# Reading an Antibody Interface on Pyrroline-5-Carboxylate Reductase

The target is pyrroline-5-carboxylate reductase from Rhodobacterales, possibly one domain of it.

Target sequence: MTLVADDLAQQALEIWEVTRDDDIFDQVTKIIGTSSQTLEEAFKTAVRVRRAEKRAREMLAEEKAKLGKG

Starting antibody Fv, with heavy chain (HC) and light chain (LC) each numbered sequentially from its first residue: VH: EVQLVESGPALVKPTQTLTLTCSFSGFSLSTSGVFVSWIRQPPGKALEWLALIGYDDSKDYITYSSSLKTRLTISKDTSKSQVVLTMTNMDPVDTATYYCARVDFDPILLYSSKDLWGRGTLVTVSS VL: QPVLTQPPSASGTPGQRVTISCSGSSSISVSDDFSWYQQVPGTAPKLLIYGNSQRASGVPDRFSGSKSATSASLAISGLQSEDEADYYCAAWISRKNAQLVFGGGTKLTVL

The predicted pose of the binder on its target:
């Protein structure tokens, strides 16, 4: 369940990075949510976690850059 | 230690422009995924969302209530930890308690969490 | 045009389980997430549930949320007198132009 959800999240995010069309997340959610609300929730969670990781990595990169400039 | 305080006039005359300030501490609007929202509540009535402002994916993000968009302007001053909402052409039906709130928000997922609201400020619109 | 519809009132006695419904119009997508707020009269709303079923920090586990298709439900088990309040469901909708919509609110009376 979690591994499938994370794989779907990774693929949706890869497509979104190119297209910048948010509809991909809604489309995946609708497809999997017809059969499994648990997988739908896991997919949404996996997308949120990956985006939170991206935000955290960007903040850490900025903090490291500040140390290099001092 | 997140805090938000709304300030502005308690009384506004019809047709005037309302300017409200949300002063906050404990977070920054330059942080990706952190937003401020404005919501109002007429006395004895339901909550009504007005606007959202923040920063995510390397860009500023603003959205307004579709029904009120032509009357609303929202801006932020990250260095002062303030958000300002302006609402034009005030009418007695706009009498309400106005709240600002911090929210974690992801615009591509339409997902919000960790809301924290100010105490609100009552604005009365009367001649 | 109400996007989210709640019953205007609900009631229960201490110890009972009470549920509050929130019905979405066609404007709600099956992929949209619901939140629930508690508002004690004279105070600001407090977030109870986000992401359909996630409890906000400090919210007792007797509060639970669920979603089915475009409708949401808040359940309060072990009802207590301090649960007497107004309850609002909410959802972010419209991906191209994000909008937060609130239900009309439900006044819960603890008998």
């Amino acid at each position: 369940m979690t591994l499938v959800a994370d794989d779907l999240a990774q693929q949706a995010l890869e497509i979104w990075e190119v297209t910048r069309d948010d509809d991909i997340f809604d489309q995946v959610t609708k497809i999997i949510g017809t059969s499994s609300q648990t997988l739908e929730e896991a997919f949404k969670t996996a997308v949120r976690v990956r985006r939170a990781e991206k935000r955290a990595r960007e903040m850490l990169a900025e903090e490291k850059a500040k140390l290099g400039k001092g | 230690e997140v805090q938000l305080v709304e300030s502005g006039p308690a009384l506004v005359k019809p047709t005037q422009t309302l300017t409200l300030t949300c002063s906050f501490s404990g977070f920054s609007l330059s942080t990706s995924g952190v937003f401020v929202s404005w919501i109002r509540q007429p006395p004895g009535k339901a909550l009504e969302w007005l606007a959202l402002i923040g920063y995510d994916d390397s860009k500023d993000y603003i959205t307004y209530s579709s029904s009120l968009k032509t009357r609303l302007t929202i801006s932020k001053d990250t260095s002062k930890s303030q958000v300002v909402l302006t609402m034009t052409n005030m009418d007695p039906v706009d009498t309400a308690t106005y709240y600002c709130a911090r929210v974690d928000f992801d615009p591509i997922l339409l997902y919000s969490s960790k809301d924290l609201w100010g105490r609100g400020t009552l604005v009365t619109v009367s001649s | 045009q109400p996007v989210l519809t709640q019953p205007p009132s609900a009631s229960g006695t201490p110890g009972q389980r009470v549920t509050i419904s929130c019905s979405g119009s066609s404007s709600i997508s099956v992929s949209d997430d619901f939140s629930w707020y508690q508002q004690v009269p004279g105070t600001a709303p407090k977030l109870l549930i986000y992401g359909n079923s996630q409890r906000a920090s400090g919210v007792p586990d007797r509060f639970s949320g669920s979603k089915s298709a475009t409708s949401a439900s808040l359940a309060i088990s072990g009802l207590q007198s301090e649960d007497e309040a107004d309850y609002y469901c909410a959802a972010w909708i419209s991906r191209k132009n994000a909008q937060l919509v609130f239900g009309g609110g439900t006044k819960l009376t603890v008998l």

The structures and the binding effects described here are all computed; plausible as they are, none has been measured.

## 1. HC L109E with HC Y111T

In CDR-H3, HC L109 packs against the target's F25, V47 and R48, and HC Y111 lies against R48. What happens if the leucine becomes a glutamate and the tyrosine a threonine?

The pair is predicted to be strongly damaging, so the working design remains the starting one. The model gives no reliable placement for the new side chains. A likely reason is that glutamate puts a charge where leucine met the nonpolar F25 and V47, though Y111T may contribute.

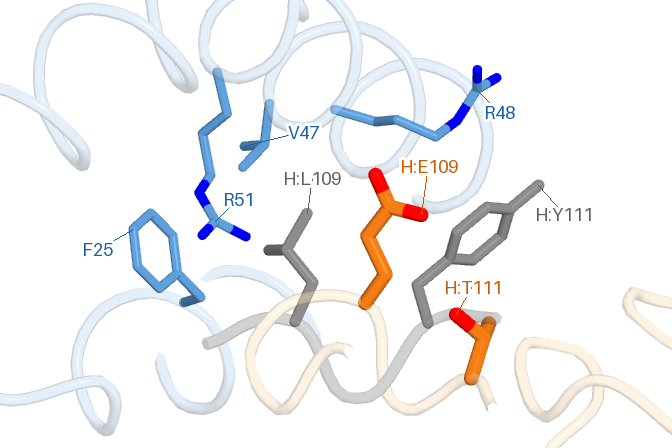
Close-up of HC L109E and HC Y111T near target residues F25, V47, R48 and R51, with old side chains gray, new ones orange and the target's residues blue. Throughout, dashed lines are the polar contacts of just the one model drawn; some don't hold up in repeat predictions, and the text doesn't count them.

## 2. HC S32F with HC Y111N and LC V30N

HC S32, in CDR-H1, touches the target's R55. HC Y111 again covers R48, and LC V30, in CDR-L1, rests on K30. Can a large aromatic at 32 pay for two asparagines elsewhere?

This candidate is predicted to be damaging, and the working design is unchanged. Its interface is too uncertain to read contacts from, so the cause stays open among the three mutations.

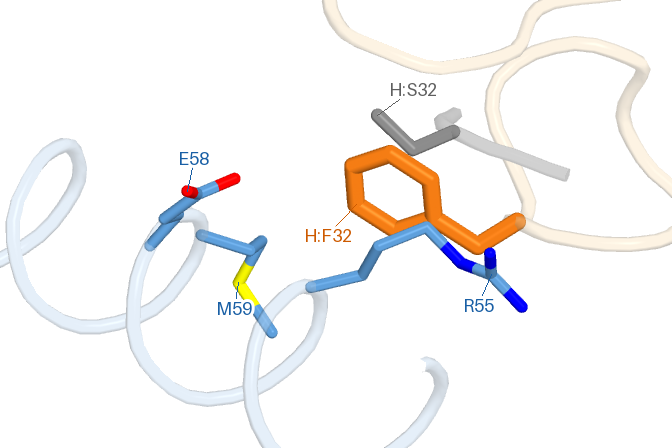
Close-up of HC S32F near target residues R55, E58 and M59.

## 3. HC I108T with LC D33Y and LC K96M

HC I108, in CDR-H3, nestles among the target's W16, D22, F25 and R51. On the light chain, D33 (CDR-L1) forms a salt bridge with K44, and K96 (CDR-L3) forms one with D21. How much depends on these three?

A great deal, it seems: the combination is predicted to be strongly damaging and is not carried forward. No dependable new contacts can be described. Both light-chain mutations remove a charge that faces its opposite on the target, which probably hurts, but the share owed to I108T is unknown.

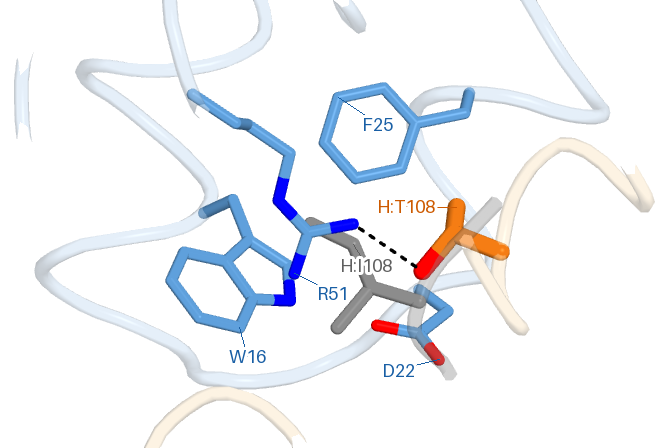
Close-up of HC I108T near target residues W16, D22, F25 and R51.

## 4. HC L109F with LC R95N

HC L109 returns, this time exchanged for another nonpolar residue. Alongside it, LC R95 in CDR-L3, which packs on the target's D22 and D26 and pairs with D26 in a salt bridge, becomes asparagine. Is keeping position 109 greasy enough?

Not in this company. The candidate is predicted to be strongly damaging, and the working design stays put. The new side chains have no trustworthy position. Losing arginine's positive charge beside D26 is a plausible cause, but L109F is not tested alone.

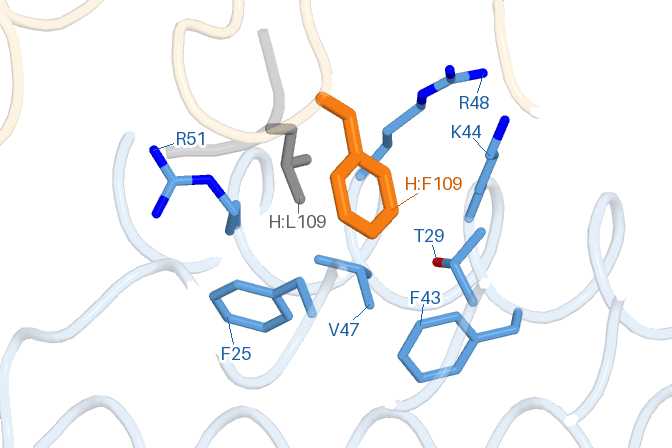
Close-up of HC L109F near target residues F25, T29, F43, K44, V47, R48 and R51.

## 5. HC D57E with HC G33V and HC F105D

HC D57, in CDR-H2, forms salt bridges with the target's R51 and K54. HC G33 (CDR-H1) and HC F105 (CDR-H3) only graze R55. Does it matter that glutamate is longer than aspartate, if the charge is the same?

The trio is predicted to be strongly damaging and is dropped. With no settled pose for the mutated residues, the contacts do not say why. Charge at 57 is preserved, so its loss cannot be the explanation there.

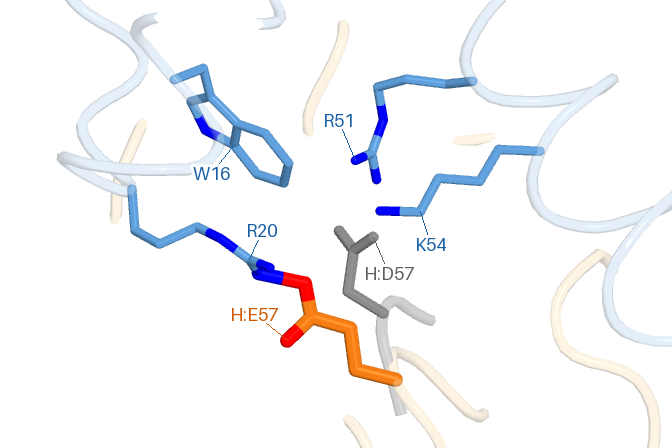
Close-up of HC D57E near target residues W16, R20, R51 and K54.

## 6. LC S31T and LC D33S with LC S29T

All three mutations fall in CDR-L1. LC S31 hydrogen-bonds to the target's D26, packs on T29, and uses its backbone to hydrogen-bond to K44. LC D33 holds a salt bridge with K44, while LC S29 sits at the edge near D26 and K30. Could small polar residues do the whole job?

The prediction is damaging, and the working design is still the starting one. The altered loop cannot be placed with confidence. Serine at 33 has no charge to offer K44, which may be the main cost.

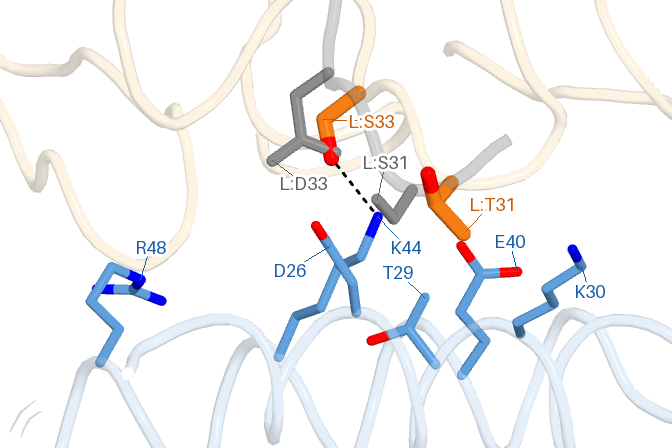
Close-up of LC S31T and LC D33S near target residues D26, T29, K30, E40, K44 and R48.

## 7. HC D106E and HC S113L with HC S58G

HC D106, in CDR-H3, packs on the target's R51 and forms salt bridges with R51 and R55. HC S113 (CDR-H3) and HC S58 (CDR-H2) have no steady contact with the target. What does a longer acid at 106 do, with leucine at 113 and glycine at 58?

Together they are predicted to be advantageous, and all three enter the working design. HC E106 keeps both salt bridges and also packs on R48; L113 just reaches R48, and G58 still touches nothing. Perhaps the longer acid covers more of this basic surface without giving up its charge.

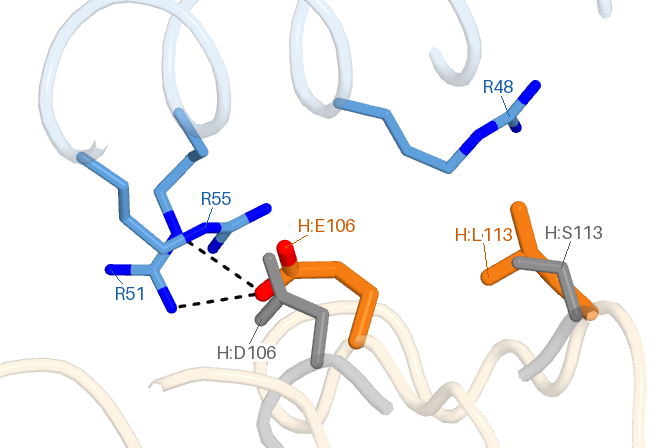
Close-up of HC D106E and HC S113L near target residues R48, R51 and R55.

## 8. HC Y111Q with LC A98P

HC Y111 packs on the target's R48. LC A98, in CDR-L3, makes no steady contact. Should an aromatic ring give way to a flexible polar chain?

The change is predicted to be strongly advantageous, and both mutations are kept. HC Q111 now hydrogen-bonds to R48, while P98 remains out of contact. Elsewhere, LC S31 packs on K30, LC S53 hydrogen-bonds to E41 and LC K96 bridges to D21. Glutamine's polarity likely suits the charged arginine, although the proline's share is not isolated.

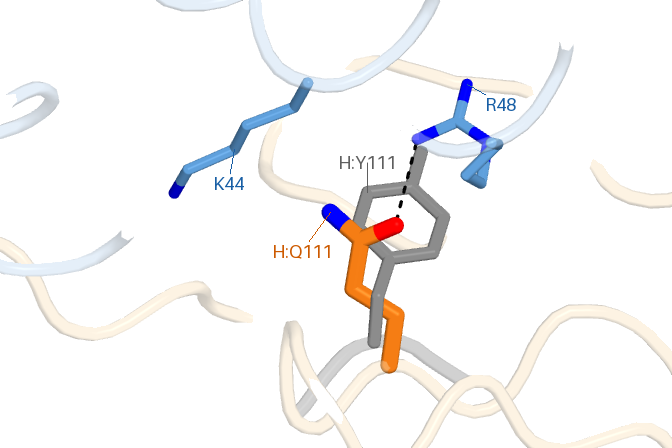
Close-up of HC Y111Q near target residues K44 and R48.

## 9. LC R95N with HC L113R and LC D33G

In the working design, LC R95 packs on the target's D22 and D26, and HC L113 packs on R48. LC D33 packs on K44 and bridges to it, despite having the acidic E40 close by. What if 95 loses its charge, 33 loses its side chain and 113 gains a positive charge?

The result is predicted to be strongly damaging, and the working design holds. No firm contacts emerge for the replacements. Charge offers a common thread: opposite charges are removed near D22, D26 and K44, and a like charge is added near R48.

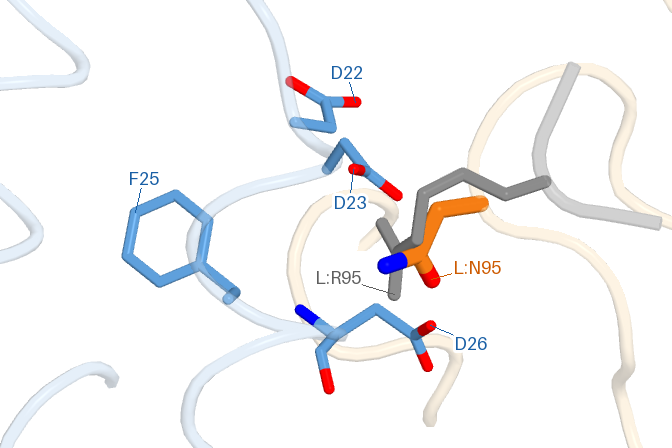
Close-up of LC R95N near target residues D22, D23, F25 and D26.

## 10. LC R95Y with LC D33M

The same two light-chain positions now receive larger side chains. R95 still lies against the target's D22 and D26, and D33 still bridges to K44. Can added bulk replace charge?

The candidate is predicted to be strongly damaging and goes no further. Yet LC Y95 makes plenty of contact: it packs on D22, D23 and D26, and its side chain hydrogen-bonds to the backbone of D22. LC M33 packs on K44 but cannot form the salt bridge. Contact without the matching charge appears to be a poor trade.

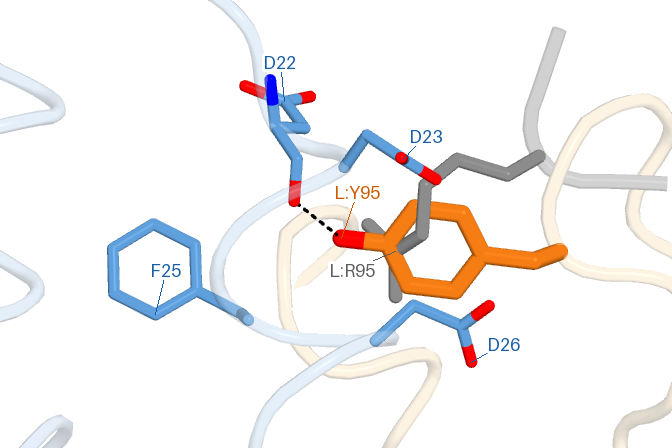
Close-up of LC R95Y near target residues D22, D23, F25 and D26.

## 11. HC I108Y and LC R95A with LC S31F

HC I108 now packs on the target's W16, D22, F25, V47 and R51. LC R95 covers D22 and D26, and LC S31 packs on T29 and K30 and hydrogen-bonds to D26. Would two aromatics make up for cutting 95 back to alanine?

They do not: this is predicted to be strongly damaging, and the working design is unchanged. HC Y108 adds packing on L13 and a hydrogen bond to R51 but loses V47. LC F31 spreads over T29, K30, G33 and T34, while A95 touches only D26. The richer aromatic contacts do not explain the loss; the missing charge at 95 may.

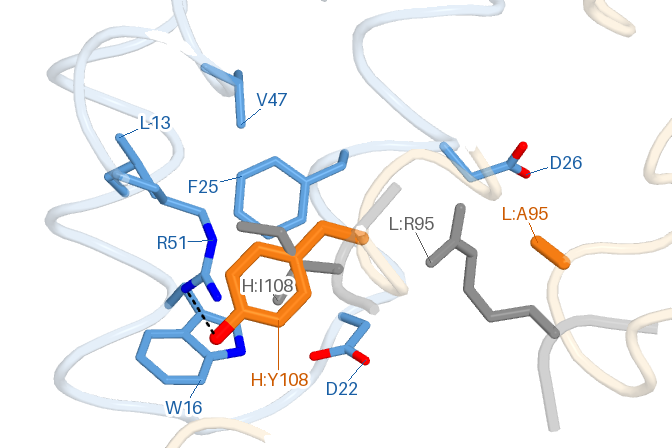
Close-up of HC I108Y and LC R95A near target residues L13, W16, D22, F25, D26, V47 and R51.

## 12. HC S32L with HC L113I and LC S53V

HC S32 packs on the target's R55, HC L113 on R48, and LC S53, in CDR-L2, hydrogen-bonds to E41. What follows when all three become branched and nonpolar?

The set is predicted to be advantageous, and the working design takes in all three. HC L32 packs on E58 as well as R55, I113 keeps its place on R48, and V53 packs on E41 in place of the hydrogen bond. Leucine's larger nonpolar surface probably helps at 32, though no mutation is tested separately.

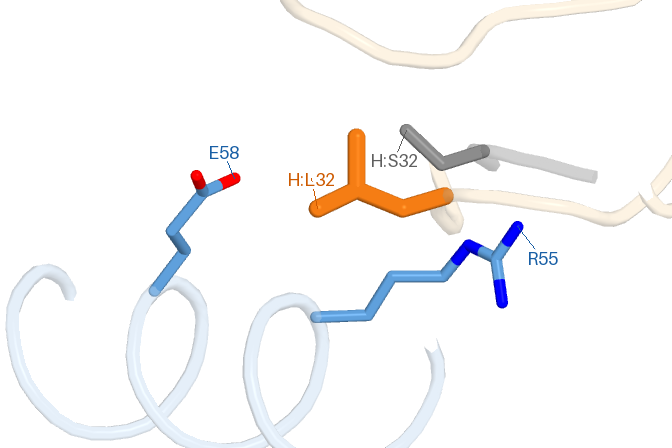
Close-up of HC S32L near target residues R55 and E58.

## 13. HC D57Y and HC D56G with LC S29Y

HC D56 forms salt bridges with the target's R51 and R55. Its neighbor D57 bridges to R51 and packs on W16. LC S29 hovers near K30. Can this CDR-H2 pair do without its acids?

Predicted to be strongly damaging, the candidate is set aside. HC G56 has no steady contact. HC Y57 packs on W16 and R51 and hydrogen-bonds to D22, and LC Y29 packs on K30. The likeliest reason is the loss of both negative charges facing the arginines.

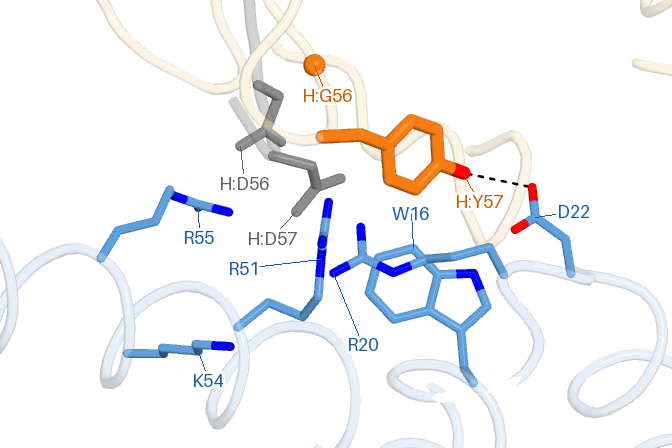
Close-up of HC D57Y and HC D56G near target residues W16, R20, D22, R51, K54 and R55.

## 14. HC L32P with LC Y50D

HC L32 packs on the target's R55 and E58. LC Y50, a framework residue, packs on R48. How do a compact proline and a new acid fare in their places?

The pair is predicted to be damaging, so leucine and tyrosine stay. HC P32 keeps R55 but loses E58, and LC D50 has no steady contact despite carrying a charge opposite to R48's. Reduced packing at both sites is a reasonable explanation.

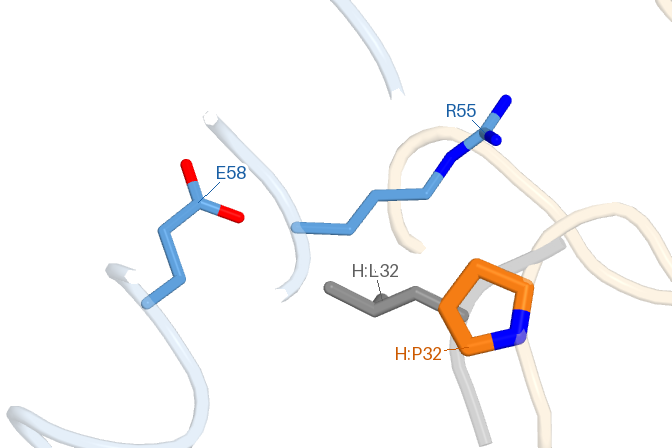
Close-up of HC L32P near target residues R55 and E58.

## 15. LC S31T and LC S29Y with LC R95L

LC S31 packs on the target's T29 and K30, and S29 skims K30. LC R95 packs on and forms salt bridges with D22 and D26. Does a nonpolar leucine at 95 hold that corner?

Once more the prediction is strongly damaging, and the working design does not change. LC T31 keeps the contacts of S31, but Y29 and L95 find no steady ones. Losing the positive charge between two aspartates is the probable cause.

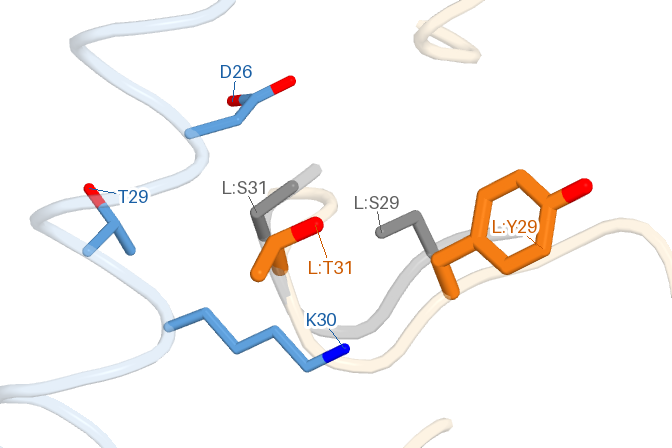
Close-up of LC S31T and LC S29Y near target residues D26, T29 and K30.

## What this target wants from a binder

The overall best is the working design from trial 12, predicted to be a large improvement on the start. It carries HC S32L, S58G, D106E, Y111Q and S113I, plus LC S53V and A98P.

Final design: VH: EVQLVESGPALVKPTQTLTLTCSFSGFSLSTLGVFVSWIRQPPGKALEWLALIGYDDGKDYITYSSSLKTRLTISKDTSKSQVVLTMTNMDPVDTATYYCARVDFEPILLQSIKDLWGRGTLVTVSS VL: QPVLTQPPSASGTPGQRVTISCSGSSSISVSDDFSWYQQVPGTAPKLLIYGNVQRASGVPDRFSGSKSATSASLAISGLQSEDEADYYCAAWISRKNPQLVFGGGTKLTVL

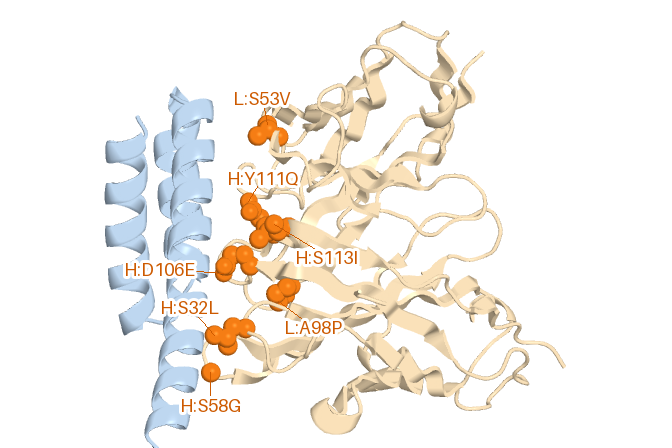
The whole final complex, with the target pale blue, the binder pale orange and the side chains that differ from the start shown as orange spheres.

The predictions favor matching charge to each part of the surface. Around the target's R51 and R55, they favor acids at HC 56, 57 and 106. Glutamate serves at 106, but at 57 it appears only in a losing group. LC D33 answers K44, and every replacement tried there belongs to a losing candidate.

Near the target's D21, D22 and D26, positive charge is favored at LC 95 and 96. Asparagine, tyrosine, alanine and leucine at 95 all accompany large predicted losses, always alongside other mutations.

Between these charged areas, HC I108 and L109 meet W16, F25 and V47. Keeping both is the safer reading: polar and aromatic replacements alike fall in losing groups, though none is tested alone.

At the edges, leucine is favored at HC 32, glutamine at HC 111, and leucine or isoleucine at HC 113. The changes to avoid are those that strip charge from a salt bridge, put an acid at HC 109, or count on extra contact to replace lost charge.